Designing a minibinder against a DUF1439 domain-containing protein

A phenylalanine on a loop marks this site on a DUF1439 domain-containing protein from Comamonadaceae. Around it lie hydrophobic strand residues, further loops and a helical stretch rich in arginine.

Target sequence: MPPRLQHASRRLFLLRASAVALPLGLPLAAHAGFNFFLSEYTASREELQAEITKRFPLTQRYAEVFNVSLLDPVLALDAGANRAALTARLSINSPFLQPSTVGGMVSISSALRYDAPALALRLQDPRAERLELDGVTGRDAERLKRIGGAVAQELLQGYPLRTFKPEELRFGRKTYEIGDITVAQDEIKVQLK

Starting binder, 63 residues: DDNSGVSKNEEIVLSALKKATEKLIRMLKAGDFSEDSLKEIEKQINEVLAIMYIYYMFFIEDQ

A model of the two together, with the target as the first chain:
Amino acid sequence: MPPRLQHASRRLFLLRASAVALPLGLPLAAHAGFNFFLSEYTASREELQAEITKRFPLTQRYAEVFNVSLLDPVLALDAGANRAALTARLSINSPFLQPSTVGGMVSISSALRYDAPALALRLQDPRAERLELDGVTGRDAERLKRIGGAVAQELLQGYPLRTFKPEELRFGRKTYEIGDITVAQDEIKVQLK
Amino acid sequence: DDNSGVSKNEEIVLSALKKATEKLIRMLKAGDFSEDSLKEIEKQINEVLAIMYIYYMFFIEDQ
Repeated sequence: MPPRLQHASRRLFLLRASAVALPLGLPLAAHAGFNFFLSEYTASREELQAEITKRFPLTQRYAEVFNVSLLDPVLALDAGANRAALTARLSINSPFLQPSTVGGMVSISSALRYDAPALALRLQDPRAERLELDGVTGRDAERLKRIGGAVAQELLQGYPLRTFKPEELRFGRKTYEIGDITVAQDEIKVQLK
Repeated sequence: DDNSGVSKNEEIVLSALKKATEKLIRMLKAGDFSEDSLKEIEKQINEVLAIMYIYYMFFIEDQ
């Protein structure tokens, strides 16, 4: 490489390197991963968000009468509580409703649990902390909130944020297990043991 | 006050309840209580209970 730099001027090399570095840097900006020397796996909020976005919308029928959907999820991390939070659009469709579809928003808070047989980091016991509906008030809104909250919690129970392949947990002659899960500001850290 | 007091929404829920209950009865009469079939029976019980809760919530609780 040094002889090529000498034949090409430093300015010409820098201009070419700038053009090449821009495309290489942007598509491969995901850096969360395994550090076997520190015994940690790290997943960034952005990487988890991208995976969640691919799997939505989530839809479930309730009591033959309601279809409840969660759409456009936004993942947040609560380091102080060691919890994940998910905000999503809520859509409730039913022949009971005029108009037949009611929109809203739901904010869900959940613990995290590792499911060792499935090699999956999952939501555990999600709770609908806030739920708002558009264009509905009074007792009808209260009833729809109870339905929407219950279905949202059921849809997200055990939701897999990350599933590992067995080979990802091998390094050298050792197969690592997953230990403690720590929620930080912009990432989830997982102990490898 | 009249026999048309059963709204279309109440009829929808009562029809759903009837169908779900009849399905549960058929599952029980089939007599298949394997682990997989017991899971399906439990799911159907929960469906019947959900429809009953909807009926209570919309048509009884306000009465």

All structures and outcomes here are computed, so they are plausible predictions that no measurement has confirmed. Each variant is made from, and compared with, the working design, meaning the best so far. Residues belong to the binder unless identified as the target's.

1. Q: In helix 2, Glu47 hydrogen-bonds to the backbone of target Glu64, close to its like charge, and Ile51 rests against target Ala63. Which better describes the E47Q, I51M variant: a stronger predicted binder than the working design, or a weaker one?

A: A weaker one. It has no reliable pose, so contacts cannot explain the result, and neither change can be singled out.

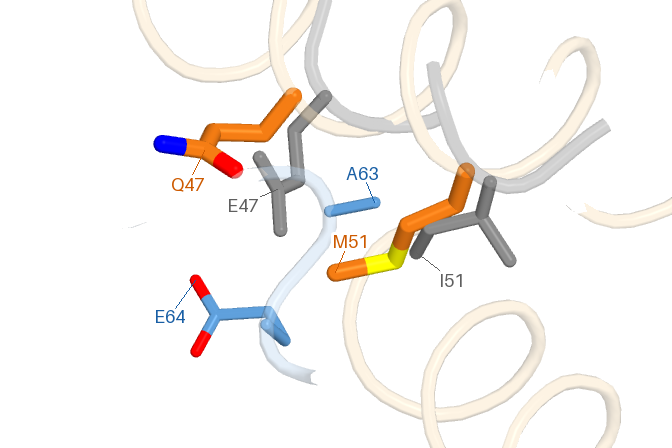
I51M and E47Q beside target Ala63 and Glu64, with old side chains gray, new ones orange and target residues blue. These views use one predicted model apiece and draw its polar contacts as dashes; some don't hold up in repeat predictions, and the text doesn't count them.

2. Q: Val13, in helix 1, touches target Phe96. Is V13L expected to improve binding or spoil it?

A: It seems to do neither, and is not kept. Leu13 retains target Phe96 and reaches target Val65, but the added contact brings no evident benefit.

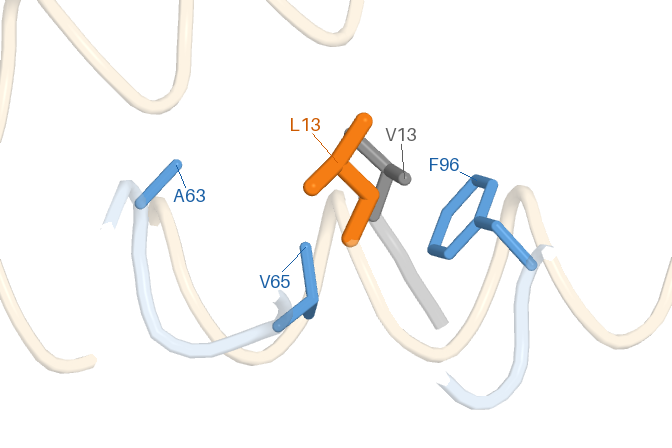
V13L with target Ala63, Val65 and Phe96.

3. Q: Glu47 bonds to target Glu64, while Phe58, also in helix 2, lies against target Phe66, Phe96 and Arg143. Pick the word for predicted binding with E47V and F58V: stronger or weaker?

A: Weaker. The binder's placement becomes uncertain. Valine may be too small to replace the aromatic ring, though the change at 47 could also be responsible.

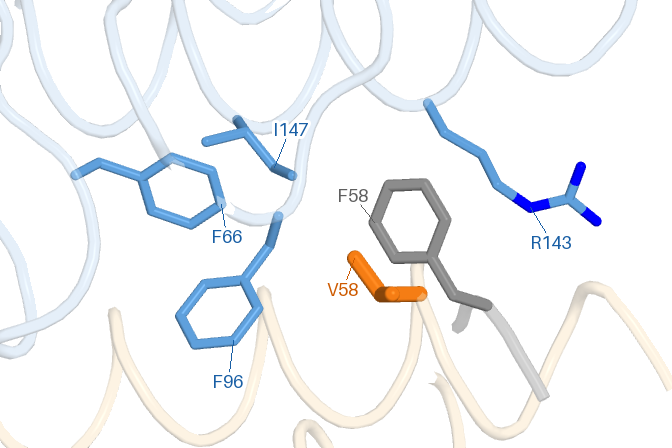
F58V with target Phe66, Phe96, Arg143 and Ile147.

4. Q: Loop residue Asn9 sits against target Phe96, which Ile12 in helix 1 only grazes. Do N9F and I12V make a stronger predicted binder or a weaker one?

A: Neither, so the working design stands. Both new residues meet target Val65 and Phe96, and Phe9 also reaches target Phe66. Val13, Glu47 and Ala50 lose contacts, which may cancel the gains.

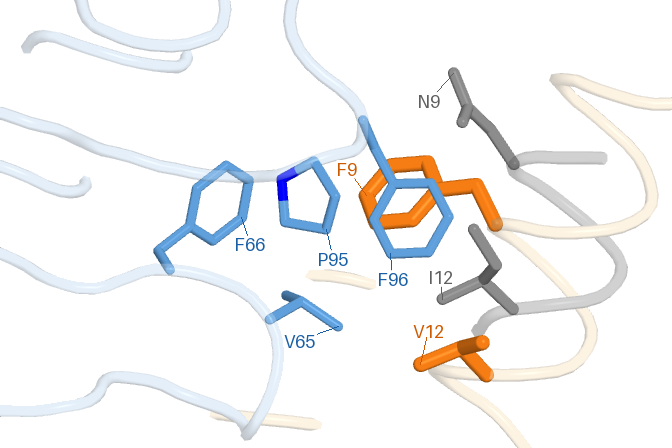
N9F and I12V with target Val65, Phe66 and Phe96.

5. Q: Along helix 2, Glu47 bonds to target Glu64, Ala50 meets target Tyr62 and Ala63, and Ile54 sits among target Tyr62, Phe66, Phe96 and Ile147. Do E47Q, A50I and I54V together improve or spoil modelled binding?

A: They spoil it, and no dependable pose emerges. Crowding by the larger side chain at 50 is one possibility, but the changes cannot be separated.

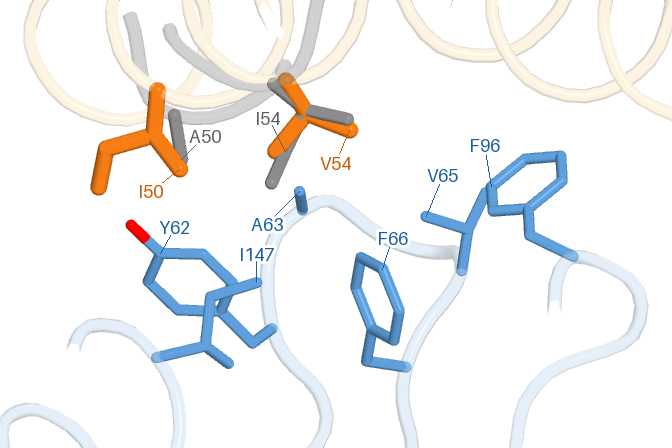
I54V and A50I with target Tyr62, Ala63, Phe66, Phe96 and Ile147.

6. Q: Loop residue Lys8 has no lasting target contact, and Tyr53 in helix 2 only brushes target Tyr62 and Arg146. Which word fits predicted binding with K8M and Y53L: stronger or weaker?

A: Stronger, and both changes are carried forward. The pose shifts: Met8 nestles against target Phe66, Phe96, Leu97 and Asp140, making a backbone hydrogen bond to the last. Val6 gains target Val102 and Val136, Ser7 pairs backbones with target Gln98, and Glu47 leaves target Glu64. Leu53 makes no steady contact, so burial of the hydrophobic methionine is the likelier explanation, though it is not tested alone.

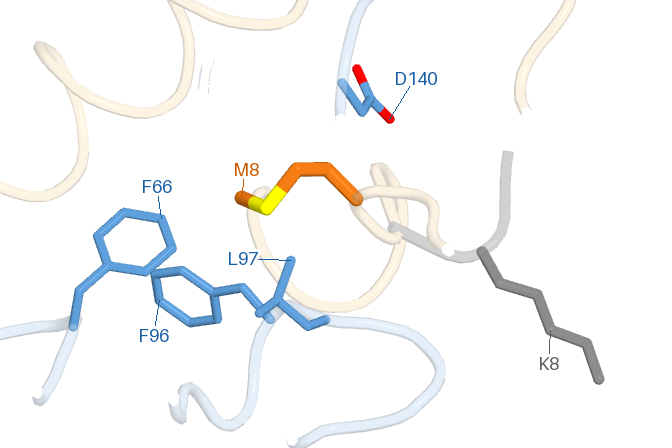
K8M with target Phe66, Phe96, Leu97 and Asp140, the old binder laid onto the new pose.

7. Q: In the N-terminal loop, Asp2 skims target Thr137, Gly138 and Arg139, and Val6 contacts target Leu97, Pro99, Val102, Val136, Ala141 and Leu144. Ile54 meets target Ala63, Phe66 and Phe96. Is the D2L, V6A, I54V variant a stronger predicted binder or a weaker one?

A: Neither, and it is set aside. Leu2 has no steady partner, and Val54 keeps both phenylalanines. Ala6 retains target Pro99 and pairs backbones with target Gly135. New contacts from Asn9, Ile12 and Ile51 may offset the lost packing.

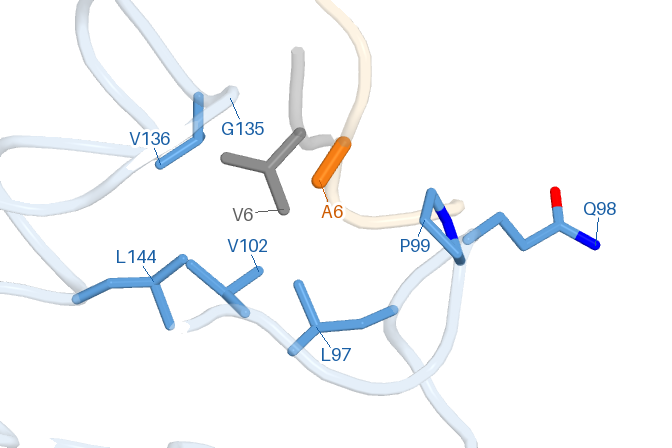
V6A with target Leu97, Pro99, Val102, Gly135, Val136 and Leu144.

8. Q: Loop residue Ser4 pairs backbones with target Thr137, and Met8 lies among target Phe66, Phe96, Leu97 and Asp140. Are S4N and M8K expected to improve binding or spoil it?

A: To spoil it badly, leaving no trustworthy pose. The shifted arrangement probably cannot accommodate a charged lysine among hydrophobic residues, although Asn4 may contribute.

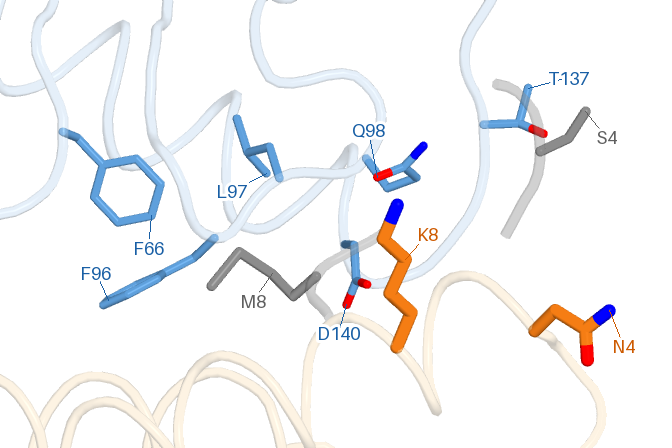
M8K and S4N laid onto the earlier design's pose, with target Phe66, Phe96, Leu97, Thr137 and Asp140.

9. Q: Met57, in helix 2, leans on target Ile147 and makes a backbone hydrogen bond to target Arg143. Choose the word for predicted binding with M57H: stronger or weaker?

A: Far weaker. The binder can no longer be placed with confidence. A rigid, more polar ring presumably suits the target's isoleucine less well than a flexible hydrophobic chain.

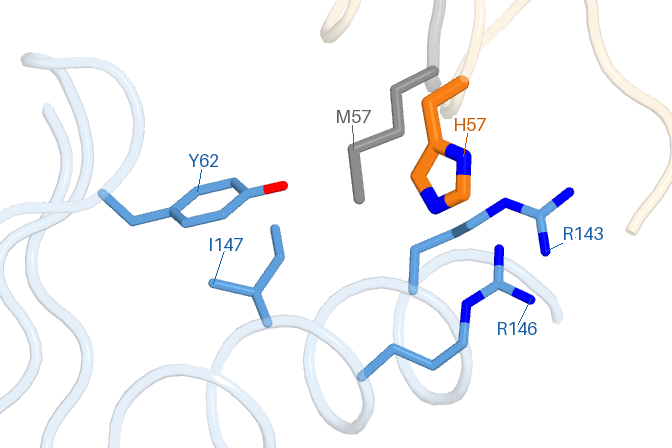
M57H with target Tyr62, Arg143, Arg146 and Ile147.

10. Q: Met8 contacts target Phe66, Phe96, Leu97 and Asp140. Does M8I give a stronger predicted binder or a weaker one?

A: A weaker one. Ile8 keeps the hydrophobic partners and the backbone bond but loses the packing against target Asp140, and Glu61 loses a backbone bond to target Arg139. Hydrophobicity alone seems insufficient: methionine's longer, unbranched shape probably matters.

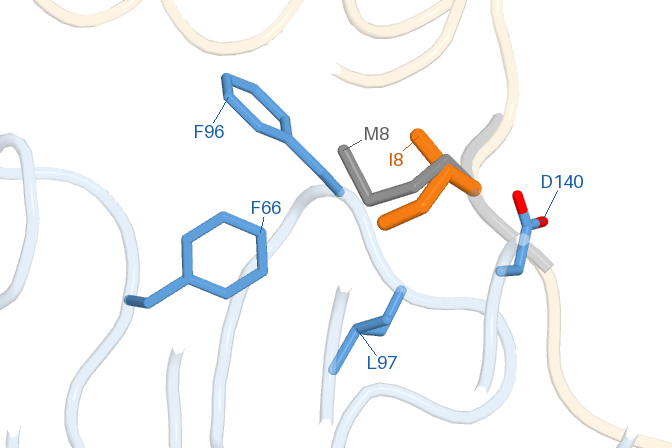
M8I with target Phe66, Phe96, Leu97 and Asp140.

11. Q: In the current pose, Ile51 has no consistent target contact. Does I51Y tend to improve or spoil computed binding?

A: It tends to improve it, and joins the working design. Tyr51 lies against target Val65 and Phe96, and Asn9 gains a hydrogen bond to target Gln98. The long aromatic side chain probably spans a gap that isoleucine leaves open.

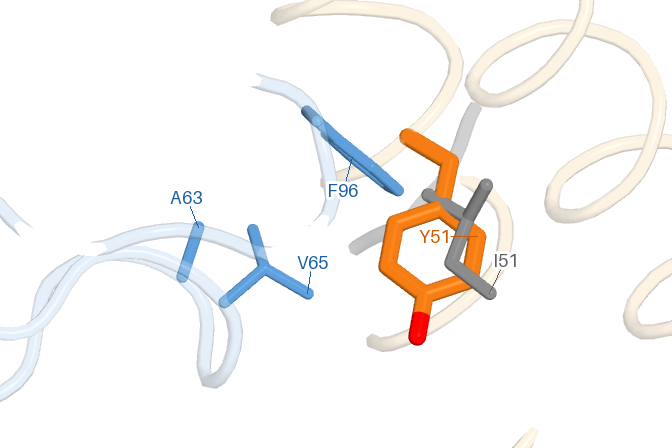
I51Y with target Ala63, Val65 and Phe96.

12. Q: Ser4 now lacks a steady partner, Ile54 touches target Ala63, Phe66 and Phe96, and Met57 engages target Arg143 and Ile147. With S4T, I54N and M57L, is predicted binding stronger or weaker?

A: Far weaker, with no credible pose. Polar asparagine beside the target's phenylalanines is a plausible cause, as is losing Met57, but no change is isolated.

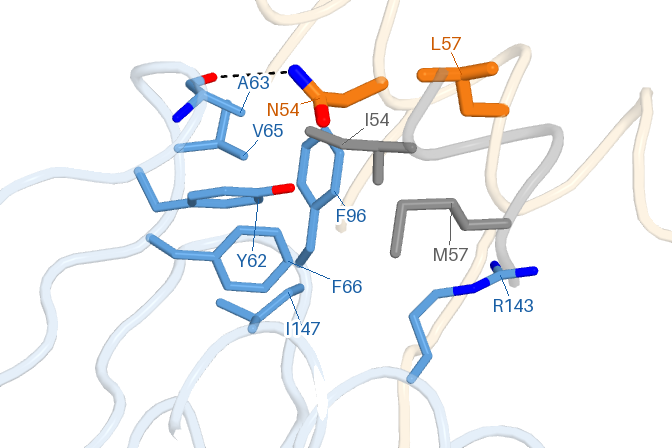
I54N and M57L with target Ala63, Phe66, Phe96, Arg143 and Ile147.

13. Q: Ser4 and Glu47 make no persistent contacts, while Val13 touches target Phe96. Which describes the S4D, V13L, E47K variant: a stronger predicted binder or a weaker one?

A: A stronger one, and all three changes are kept. Asp4 pairs backbones with target Thr137, and Asn3 gains hydrogen bonds to target Arg139 and Asp140. Leu13 stays on target Phe96, and Lys47 just reaches target Glu64. A better-seated loop or a more complementary charge may help; V13L alone makes no clear difference in variant 2.

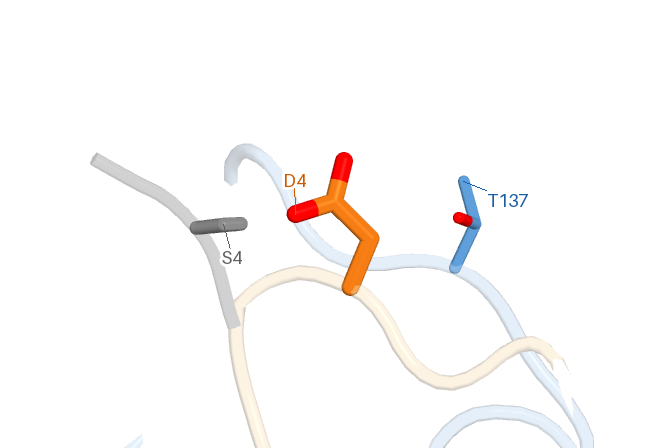
S4D with target Thr137, the old binder laid onto the new pose.

14. Q: Asp2 grazes target Thr137 and Gly138, Ile54 fits against target Tyr62, Ala63, Val65 and Phe66, and the binder's terminal Gln63 brushes target Arg139. Do D2T, I54F and Q63E improve or spoil modelled binding?

A: They spoil it. Phe54 trades target Ala63 for target Ile147, while Thr2 and Glu63 make little or no contact. Lys47 gains a salt bridge with target Glu64, but Ala50 loses its packing. The bulky ring may push the helix off this surface, though the other changes are not excluded.

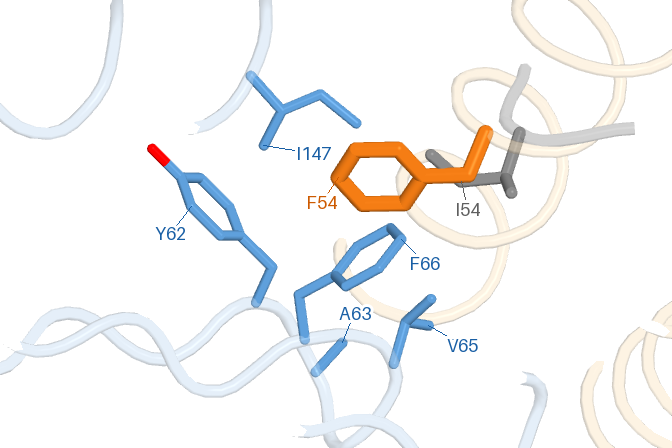
I54F with target Tyr62, Ala63, Val65, Phe66 and Ile147.

15. Q: In helix 2, Leu49 has no regular target contact, and Ala50 rests on target Ala63 and Glu64. Pick the word for predicted binding with L49K and A50G: stronger or weaker?

A: Stronger, and both are kept. Lys49 has no steady partner, and Gly50 only skims target Ala63 and Val65, so the contacts do not explain the gain. Lysine may suit an exposed position, or glycine may leave useful room.

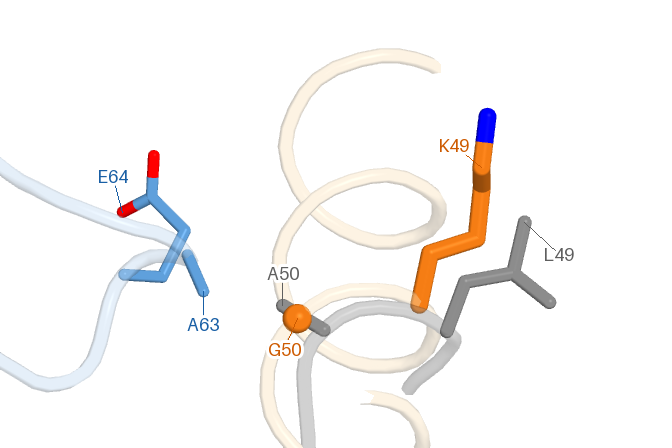
A50G and L49K with target Ala63 and Glu64.

Variant 15 is the best design overall, predicted to bind far better than the start, with a confidently modelled interface. It carries S4D, K8M, V13L, E47K, L49K, A50G, I51Y and Y53L.

Final sequence: DDNDGVSMNEEILLSALKKATEKLIRMLKAGDFSEDSLKEIEKQINKVKGYMLIYYMFFIEDQ

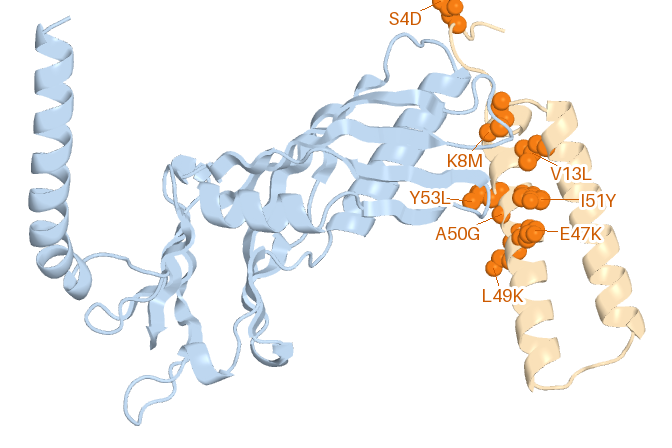
The final complex, target pale blue and binder pale orange, with side chains that differ from the start as orange spheres.

The predictions favor a binder that covers target Phe66 and Phe96 with well-fitted hydrophobic side chains. Single changes support methionine at 8, tyrosine at 51 and, against target Ile147, methionine at 57. A medium aliphatic residue at 54 and phenylalanine at 58 complete this core, on the less direct evidence of contacts and combined changes.

Around the core, the favored model lays the N-terminal loop along the target, with hydrogen bonds from Asn3, Asp4, Ser7 and Asn9, and Val6 in a hydrophobic patch. The binder's Glu61 and Asp62 form salt bridges with target Arg146 and Arg143 respectively, though neither is varied.

The predictions disfavor isoleucine at 8 and histidine at 57. Less certainly, because other changes accompany them, they argue against lysine at 8, bulk at 50, asparagine or phenylalanine at 54, and valine at 58. Extra hydrophobic contact from positions 9 and 13 brings no clear predicted gain in the starting design.